The target is the bacterial integrating conjugative element protein PilL, of the PFGI-1 class: MRNMLSKALCALLLIPAMSFAQDLSTPKPYIIDPLALYARTVYPEDVTTVGEAIRYLLEPTGYQLVTAYPAPSDAISLVNQRIPPIAKVHRTMPVIDAVQLLIGLDNWVVIDRNHKLISVSEKKS

The starting design is a 66-residue minibinder: QDDSFASYEVTEDGVVVTVLVEVQNARGSRRVQATFFFPADESPEEARRRASLLAARFELEALRRQ

Backbone model:
């Protein structure tokens, strides 16, 4: 056994103390992120608009889609659009990624995790 | 989150609401922390909801100027 292993073990003991400081010694409570849950992107036949699809995806998460003032002023027009064909591809993905796909990859998603609010806005050209 | 977080404080002149929201798309994400002042009779839940959406609205307007 080389002395390097013994010296590395002593260094590891010092490093764990720094690791606790790096973790800030108070790691945040474990919280399951509902928007990271996987959902199938298969929407019922009576779900035809972006807004309906978002609400369908958000139902088990406890998040609310908000489109009324003071939500972004173009949220209403965006959520009233038809579900784009690419969002109907039979896939499983995180809820937040499915929302992003529904509104378009360049458009903005607004998230308040403390109050479980989601809104959306178009990226204007 | 003790220094970058949502809070609600009642003062003699009204309520001070600090919110933390994310604005993101496929290219990236940013966090927005903003503080707003509302009249004392605003309900806490409505003040927080309004503050969050206003913070996002102002950030989105700033992004559109770029």
């Amino acid at each position: 056994m080389r002395n390097m292993l013994s010296k590395a073990l002593c260094a590891l003991l010092l490093i764990p103390a720094m690791s606790f400081a790096q973790d800030l010694s108070t790691p945040k409570p474990y919280i399951i992120d509902p928007l990271a849950l996987y959902a199938r992107t298969v929407y019922p036949e009576d779900v035809t608009t972006v807004g309906e699809a978002i609400r369908y995806l958000l139902e088990p998460t406890g998040y609310q889609l908000v489109t009324a003032y003071p939500a972004p002023s173009d949220a209403i027009s965006l959520v009233n659009q038809r579900i784009p064909p690419i969002a109907k591809v039979h896939r499983t993905m995180p809820v937040i990624d499915a929302v992003q796909l529904l509104i378009g990859l360049d458009n903005w998603v607004v998230i308040d995790r403390n109050h479980k609010l989601i809104s959306v806005s178009e990226k204007k050209s | 989150q003790d220094d970058s977080f949502a809070s609600y404080e009642v003062t003699e002149d009204g309520v001070v609401v600090t919110v933390l929201v994310e604005v993101q798309n496929a290219r990236g994400s940013r966090r927005v922390q903003a503080t707003f002042f509302f009249p004392a009779d605003e309900s806490p839940e409505e003040a927080r909801r309004r503050a969050s959406l206003l913070a996002a609205r102002f950030e989105l307007e700033a992004l559109r100027r770029q």

The binder's second strand pairs with the target's backbone at Val109 and Ile111, while its helix lies across Val66, the Tyr69 to Pro72 loop, Trp108 and Asp112. Throughout, residues numbered 66 or higher are the target's, and lower numbers are the binder's. All structures and binding effects here are computed predictions, not laboratory measurements.

The first mutant changes valine 21 to arginine, arginine 50 to isoleucine, leucine 53 to tyrosine and leucine 63 to phenylalanine. The original residues touch Asp112, Pro70, the Val66/Pro70/Ala71 patch and Trp108, respectively. It scores far below the start, which remains the working design. No reliable pose emerges to explain why.

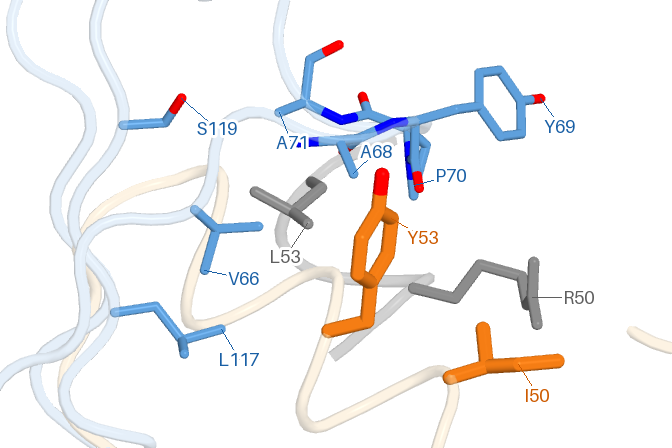
Leucine 53 to tyrosine and arginine 50 to isoleucine are overlaid on the earlier pose near Val66 and Pro70, with old side chains gray, new ones orange and target residues blue. Here and below, any dashes link polar atoms that lie close in one sampled model; only those that persist from model to model count as bonds in the text.

Next come valine 21 to phenylalanine, glutamine 24 to leucine, alanine 26 to phenylalanine and arginine 48 to glutamine, replacing residues that rest against Asp112, Ile111, Leu105 and His115. The set is predicted to impair binding. Phe21 leaves Asp112 and only grazes the target strand, perhaps outweighing the extra packing by Leu24 and Phe26.

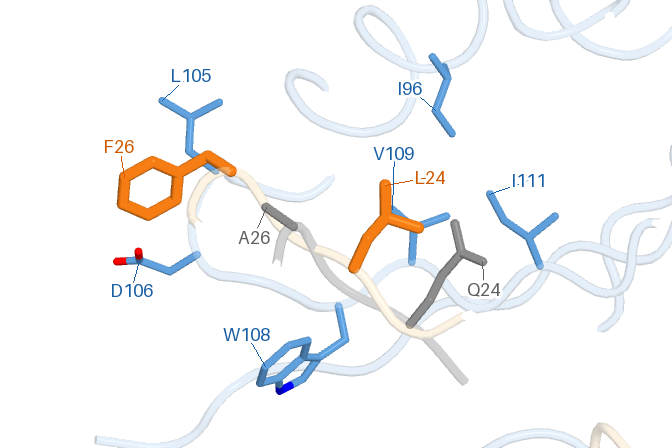
Glutamine 24 to leucine and alanine 26 to phenylalanine appear with Leu105, Val109 and Ile111.

Another mutant combines phenylalanine 5 to arginine, glutamine 24 to leucine and arginine 48 to methionine. Phe5 has no lasting target contact, while the others meet Ile111 and His115. It scores far below the working design and cannot be placed with confidence, leaving the cause open.

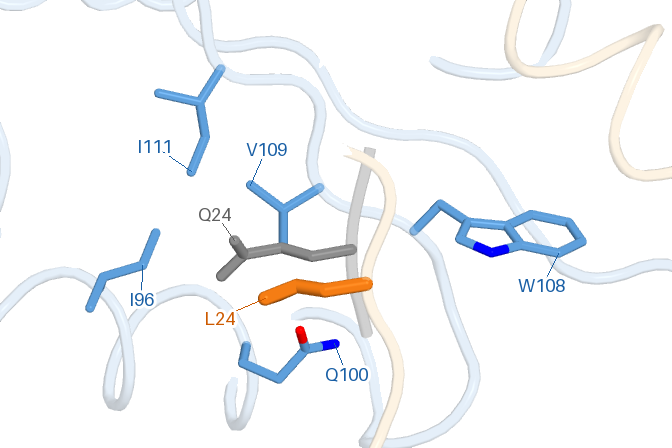
Glutamine 24 to leucine is overlaid on the earlier pose near Ile96 and Ile111.

Glutamine 1 to tyrosine, serine 52 to asparagine and leucine 54 to tyrosine alter a free terminus, a hydrogen bond partner of Asp112 and a neighbor of Pro70. They are predicted to impair binding severely. The pose is uncertain, though larger side chains may crowd the helix face.

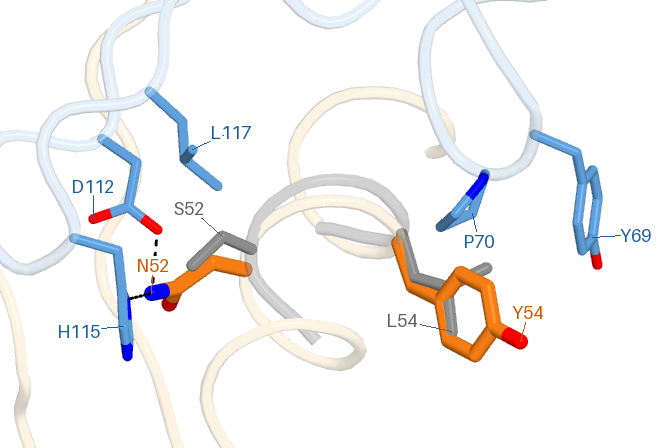
Serine 52 to asparagine and leucine 54 to tyrosine appear with Pro70 and Asp112.

Alanine 6 to serine, alanine 26 to glycine and leucine 53 to methionine change residues touching Asn114, Leu105 and the Val66 patch. This mutant scores above the start and becomes the working design. Ser6 stays against Asn114, Gly26 retains the backbone bond to Leu105, and Met53 additionally reaches Ser119. Flexible, unbranched methionine may fit the nonpolar patch better, although its effect is not isolated.

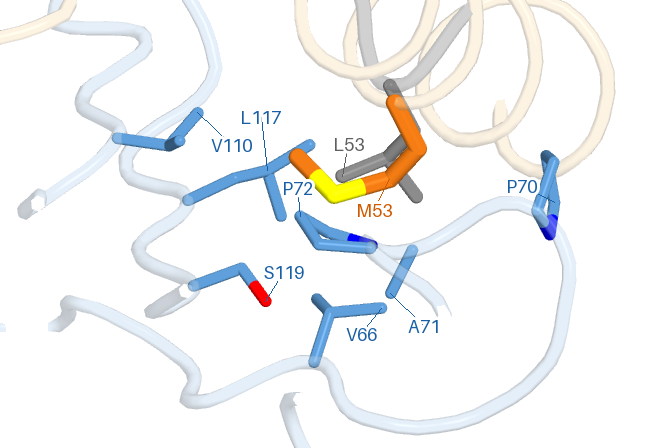
Leucine 53 to methionine is shown among Val66, Pro70, Ala71 and Ser119.

The next mutations are glycine 26 to serine beside Leu105, arginine 50 to histidine on Pro70, and arginine 57 to lysine. Arg57 lies against Tyr69 and hydrogen bonds to the backbone of Pro70 and Ala71. The mutant scores below the working design. Ser26 adds a bond and His50 keeps Pro70, but Lys57 scarcely reaches the loop, probably because lysine cannot reproduce arginine's broad array of hydrogen bond donors.

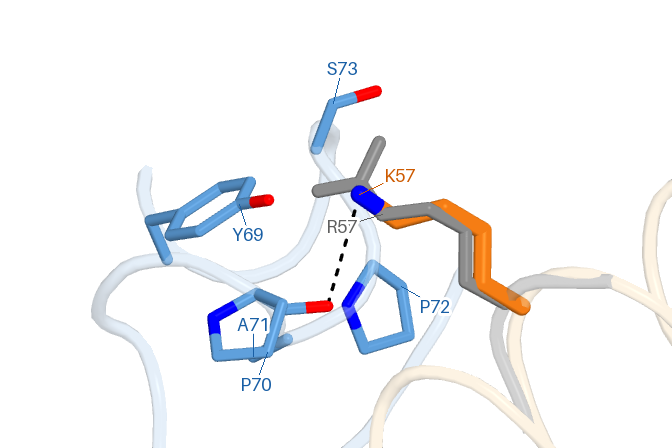
Arginine 57 to lysine is shown beside Tyr69, Pro70 and Ala71.

Valine 19 to alanine and leucine 20 to tyrosine replace strand residues that only brush the region around Asp112. The pair is predicted to impair binding. Neither new residue holds a target contact, and the binder shifts, suggesting an indirect effect on how the strand is supported.

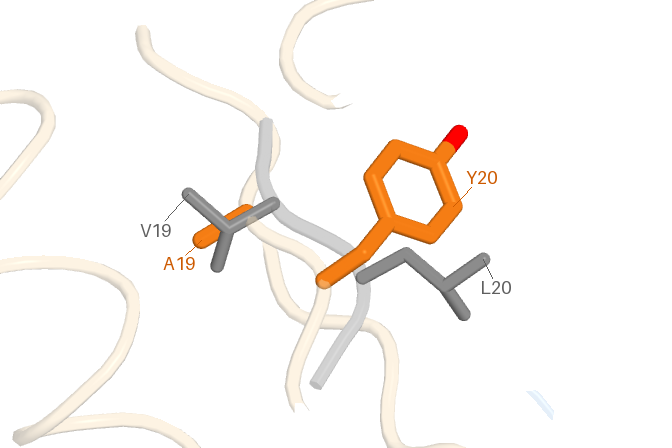
Valine 19 to alanine and leucine 20 to tyrosine are shown with the old binder overlaid on the new pose.

Glutamine 24 to leucine and arginine 48 to serine revisit the contacts with Ile111 and His115. The result scores below the working design. Leu24 adds packing on Val109 and Ser48 hydrogen bonds to His115, but the binder moves and trades contacts elsewhere. Serine may be too short to hold this end of the helix in place.

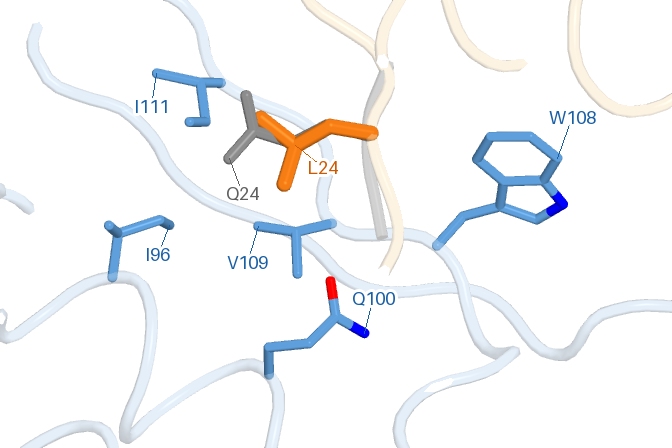
Glutamine 24 to leucine appears near Val109 and Ile111, with the old binder overlaid on the new pose.

Leucine 20 to arginine, glutamine 24 to tyrosine and arginine 48 to lysine alter one marginal contact and the same partners of Ile111 and His115. Together they are predicted to impair binding greatly. Tyr24 reaches Ile96, but the pose changes and Asn25 loses its hydrogen bond to Asp106, possibly the cost of accommodating the ring.

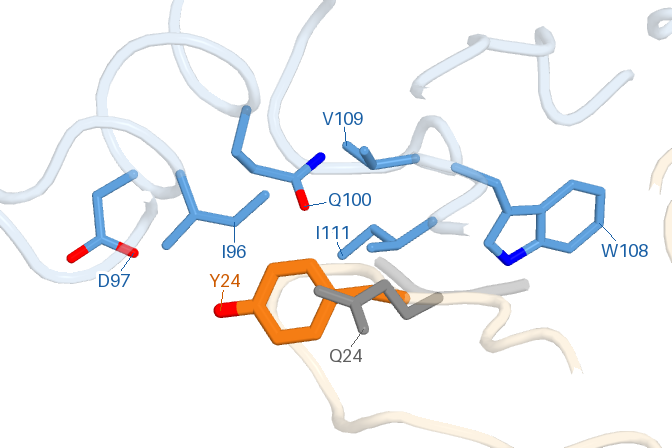
Glutamine 24 to tyrosine is shown with Ile96, Gln100 and Val109.

Serine 6 to asparagine, arginine 27 to tyrosine, methionine 53 to phenylalanine and leucine 63 to tryptophan replace residues beside Asn114, the like-charged Lys123, the Val66 patch and Trp108. The mutant scores far below the working design. Phe53 touches more of the target and Tyr27 bonds to Asp106, yet Asn25 loses Asp106 and Arg57 loses Tyr69. The added bulk may displace more useful interactions.

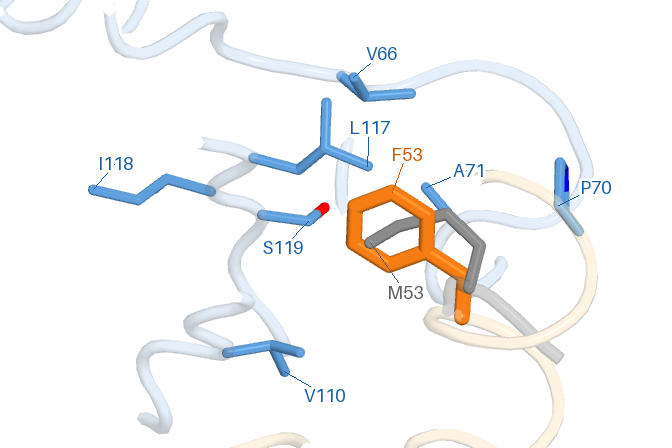
Methionine 53 to phenylalanine is shown among Val66, Val110, Leu117 and Ser119.

The following mutant carries serine 6 to alanine, valine 23 to phenylalanine, glutamine 24 to arginine and glutamine 33 to proline. The first three positions touch Asn114, Trp108 and Ile111, and the last has no steady partner. It is predicted to impair binding. Phe23 gains Val110 and Arg24 forms a salt bridge with Asp97, but Asn25 again loses Asp106. Proline, lacking an amide hydrogen, may also disturb the binder's third strand.

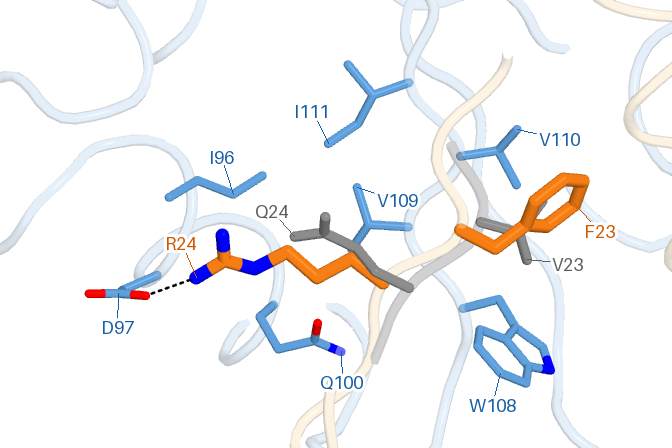
Valine 23 to phenylalanine and glutamine 24 to arginine appear with Asp97, Trp108 and Val110.

Valine 19 to alanine, serine 52 to valine and leucine 60 to isoleucine affect a glancing contact, the Asp112 hydrogen bond, and packing against Pro72, Trp108 and Ser121. This combination scores far below the working design. Ile60 keeps those neighbors, whereas Val52 meets Asp112 without a hydroxyl. Covering a carboxylate while removing its partner is a likely penalty.

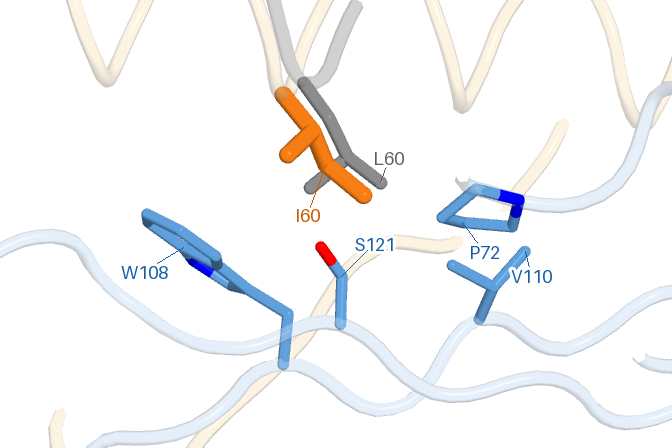
Leucine 60 to isoleucine is shown among Pro72, Trp108 and Ser121.

Valine 23 to leucine now accompanies leucine 60 to isoleucine, so that two neighbors of Trp108 change. The pair is predicted to improve binding and is carried forward. Leu23 spans Trp108 and Val110, Ile60 retains only Pro72, and Arg57 gains Ser73. Leucine may fill the nonpolar surface without phenylalanine's bulk. The result also suggests that Ile60 is not the previous mutant's main problem.

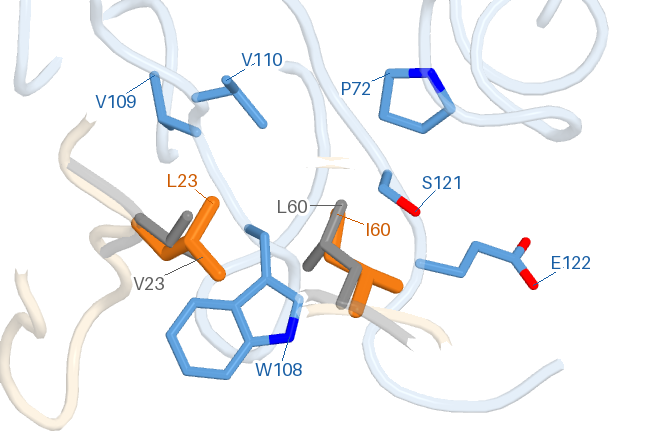
Valine 23 to leucine and leucine 60 to isoleucine appear with Pro72, Trp108 and Val110.

Glycine 26 to asparagine, arginine 30 to proline, arginine 49 to lysine and leucine 54 to alanine follow. Gly26 bonds to Leu105, Arg30 grazes Trp108, Arg49 meets Val66 and Leu117, and Leu54 covers Pro70. The mutant scores far below the working design. The binder shifts and none of the four positions holds a contact, so the cause cannot be assigned.

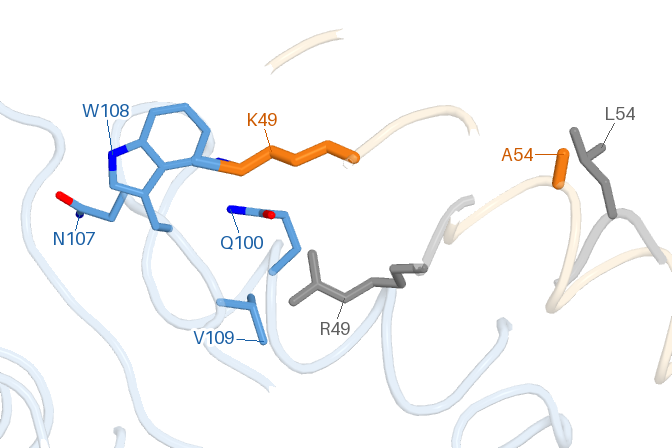
Arginine 49 to lysine and leucine 54 to alanine appear with Asn107 and Trp108, with the old binder overlaid on the new pose.

Glutamine 24 to leucine, glutamine 33 to arginine and arginine 48 to glutamate change the Ile111 contact, a position off the interface and the His115 contact. Predicted binding is essentially unchanged, and the working design stays. Leu24 reaches Ile96 and Glu48 hydrogen bonds to His115, but lost packing on Arg113 and Asn114 may offset these gains.

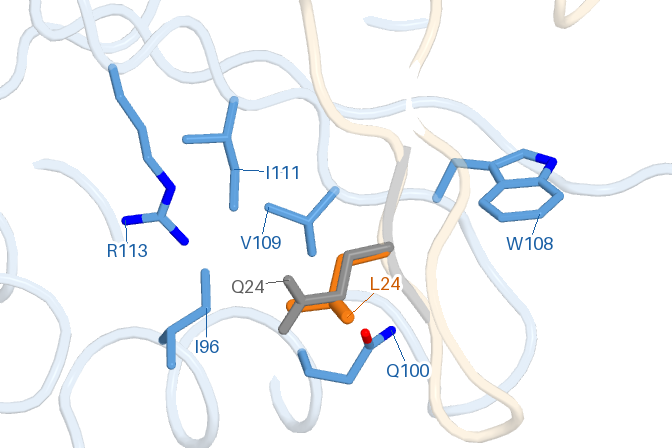
Glutamine 24 to leucine is shown with Ile96, Ile111 and Arg113.

Leucine 20 to tyrosine, glutamine 24 to leucine, alanine 47 to leucine and arginine 48 to methionine come together. Leu20 and Ala47 have little or no target contact, while Gln24 and Arg48 meet Ile111 and His115. The mutant scores above the working design and replaces it. Leu24 bridges Ile96 and Ile111, Met48 lies against His115, and Ser4 and Ser6 gain backbone hydrogen bonds to Asn114. These contacts plausibly help, but Tyr20, Leu24 and Met48 all occur in lower-scoring mutants too, so their value appears to depend on context.

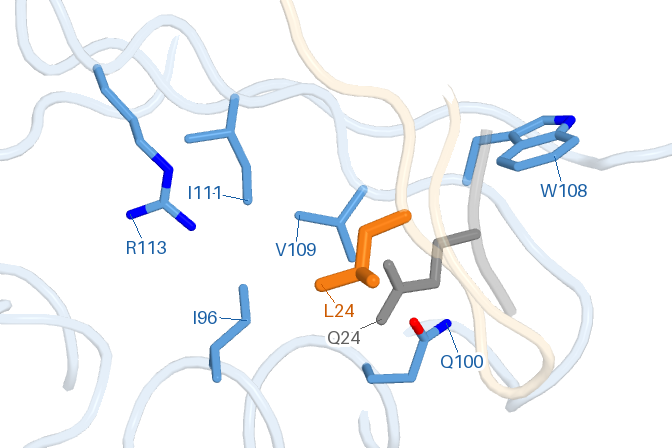
Glutamine 24 to leucine is shown with Ile96, Val109 and Ile111.

Aspartate 3 to asparagine and arginine 57 to leucine change a residue without steady contacts and the one that hydrogen bonds to Pro70 and Ala71. They are predicted to impair binding severely, and no dependable pose results. Leucine's side chain cannot donate hydrogen bonds, which, as with lysine earlier, points to the loss of arginine.

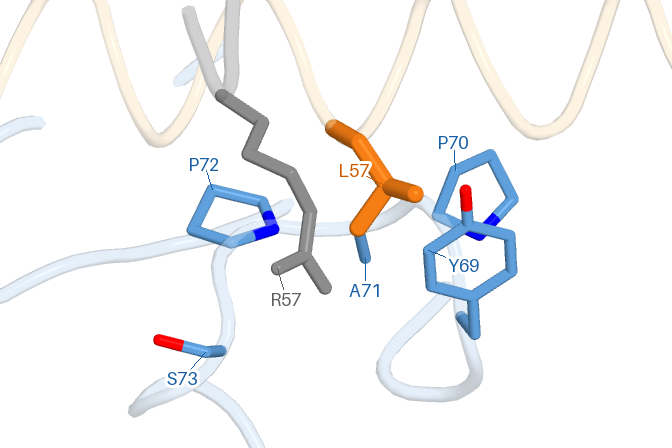
Arginine 57 to leucine is overlaid on the earlier pose beside Tyr69, Pro70 and Ala71.

The best design carries Ser6, Tyr20, Leu23, Leu24, Gly26, Leu47, Met48, Met53 and Ile60, and scores far above the start with a confidently modelled interface: QDDSFSSYEVTEDGVVVTVYVELLNGRGSRRVQATFFFPADESPEELMRRASMLAARFEIEALRRQ

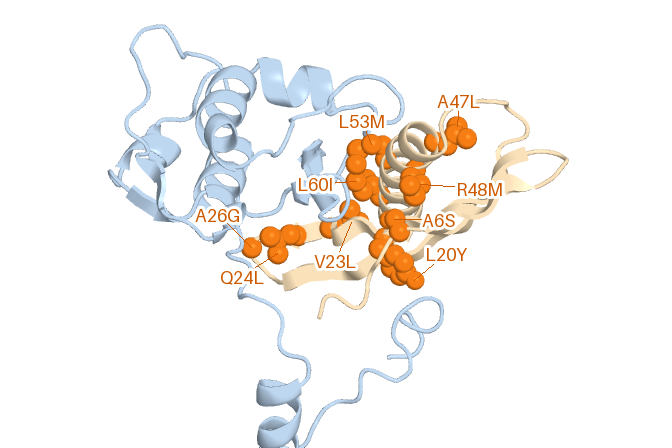
The final complex shows the target in pale blue, the binder in pale orange and the side chains that differ from the start as orange spheres.

For this target, the predictions favor a binder whose backbone pairs with Leu105, Val109 and Ile111, with Asn25 bonded to Asp106. Along that strand they favor medium-sized nonpolar side chains, Leu23 over Trp108 and Val110 and Leu24 between Ile96 and Ile111, followed by a small residue at 26. On the helix they favor a long side chain at 48 against His115, flexible methionine at 53 on the Val66 patch, and aliphatic residues at 60 and 63 around Trp108. Two polar anchors complete the interface: the Ser52 hydroxyl on Asp112 and Arg57 on the backbone of Pro70 and Ala71.

The predictions disfavor mutants that replace either anchor, put aromatic rings at 53 and 63, introduce proline into the third strand, or gain packing at the expense of the Asn25 hydrogen bond. Because every mutation is tested alongside others, each of these preferences remains an inference.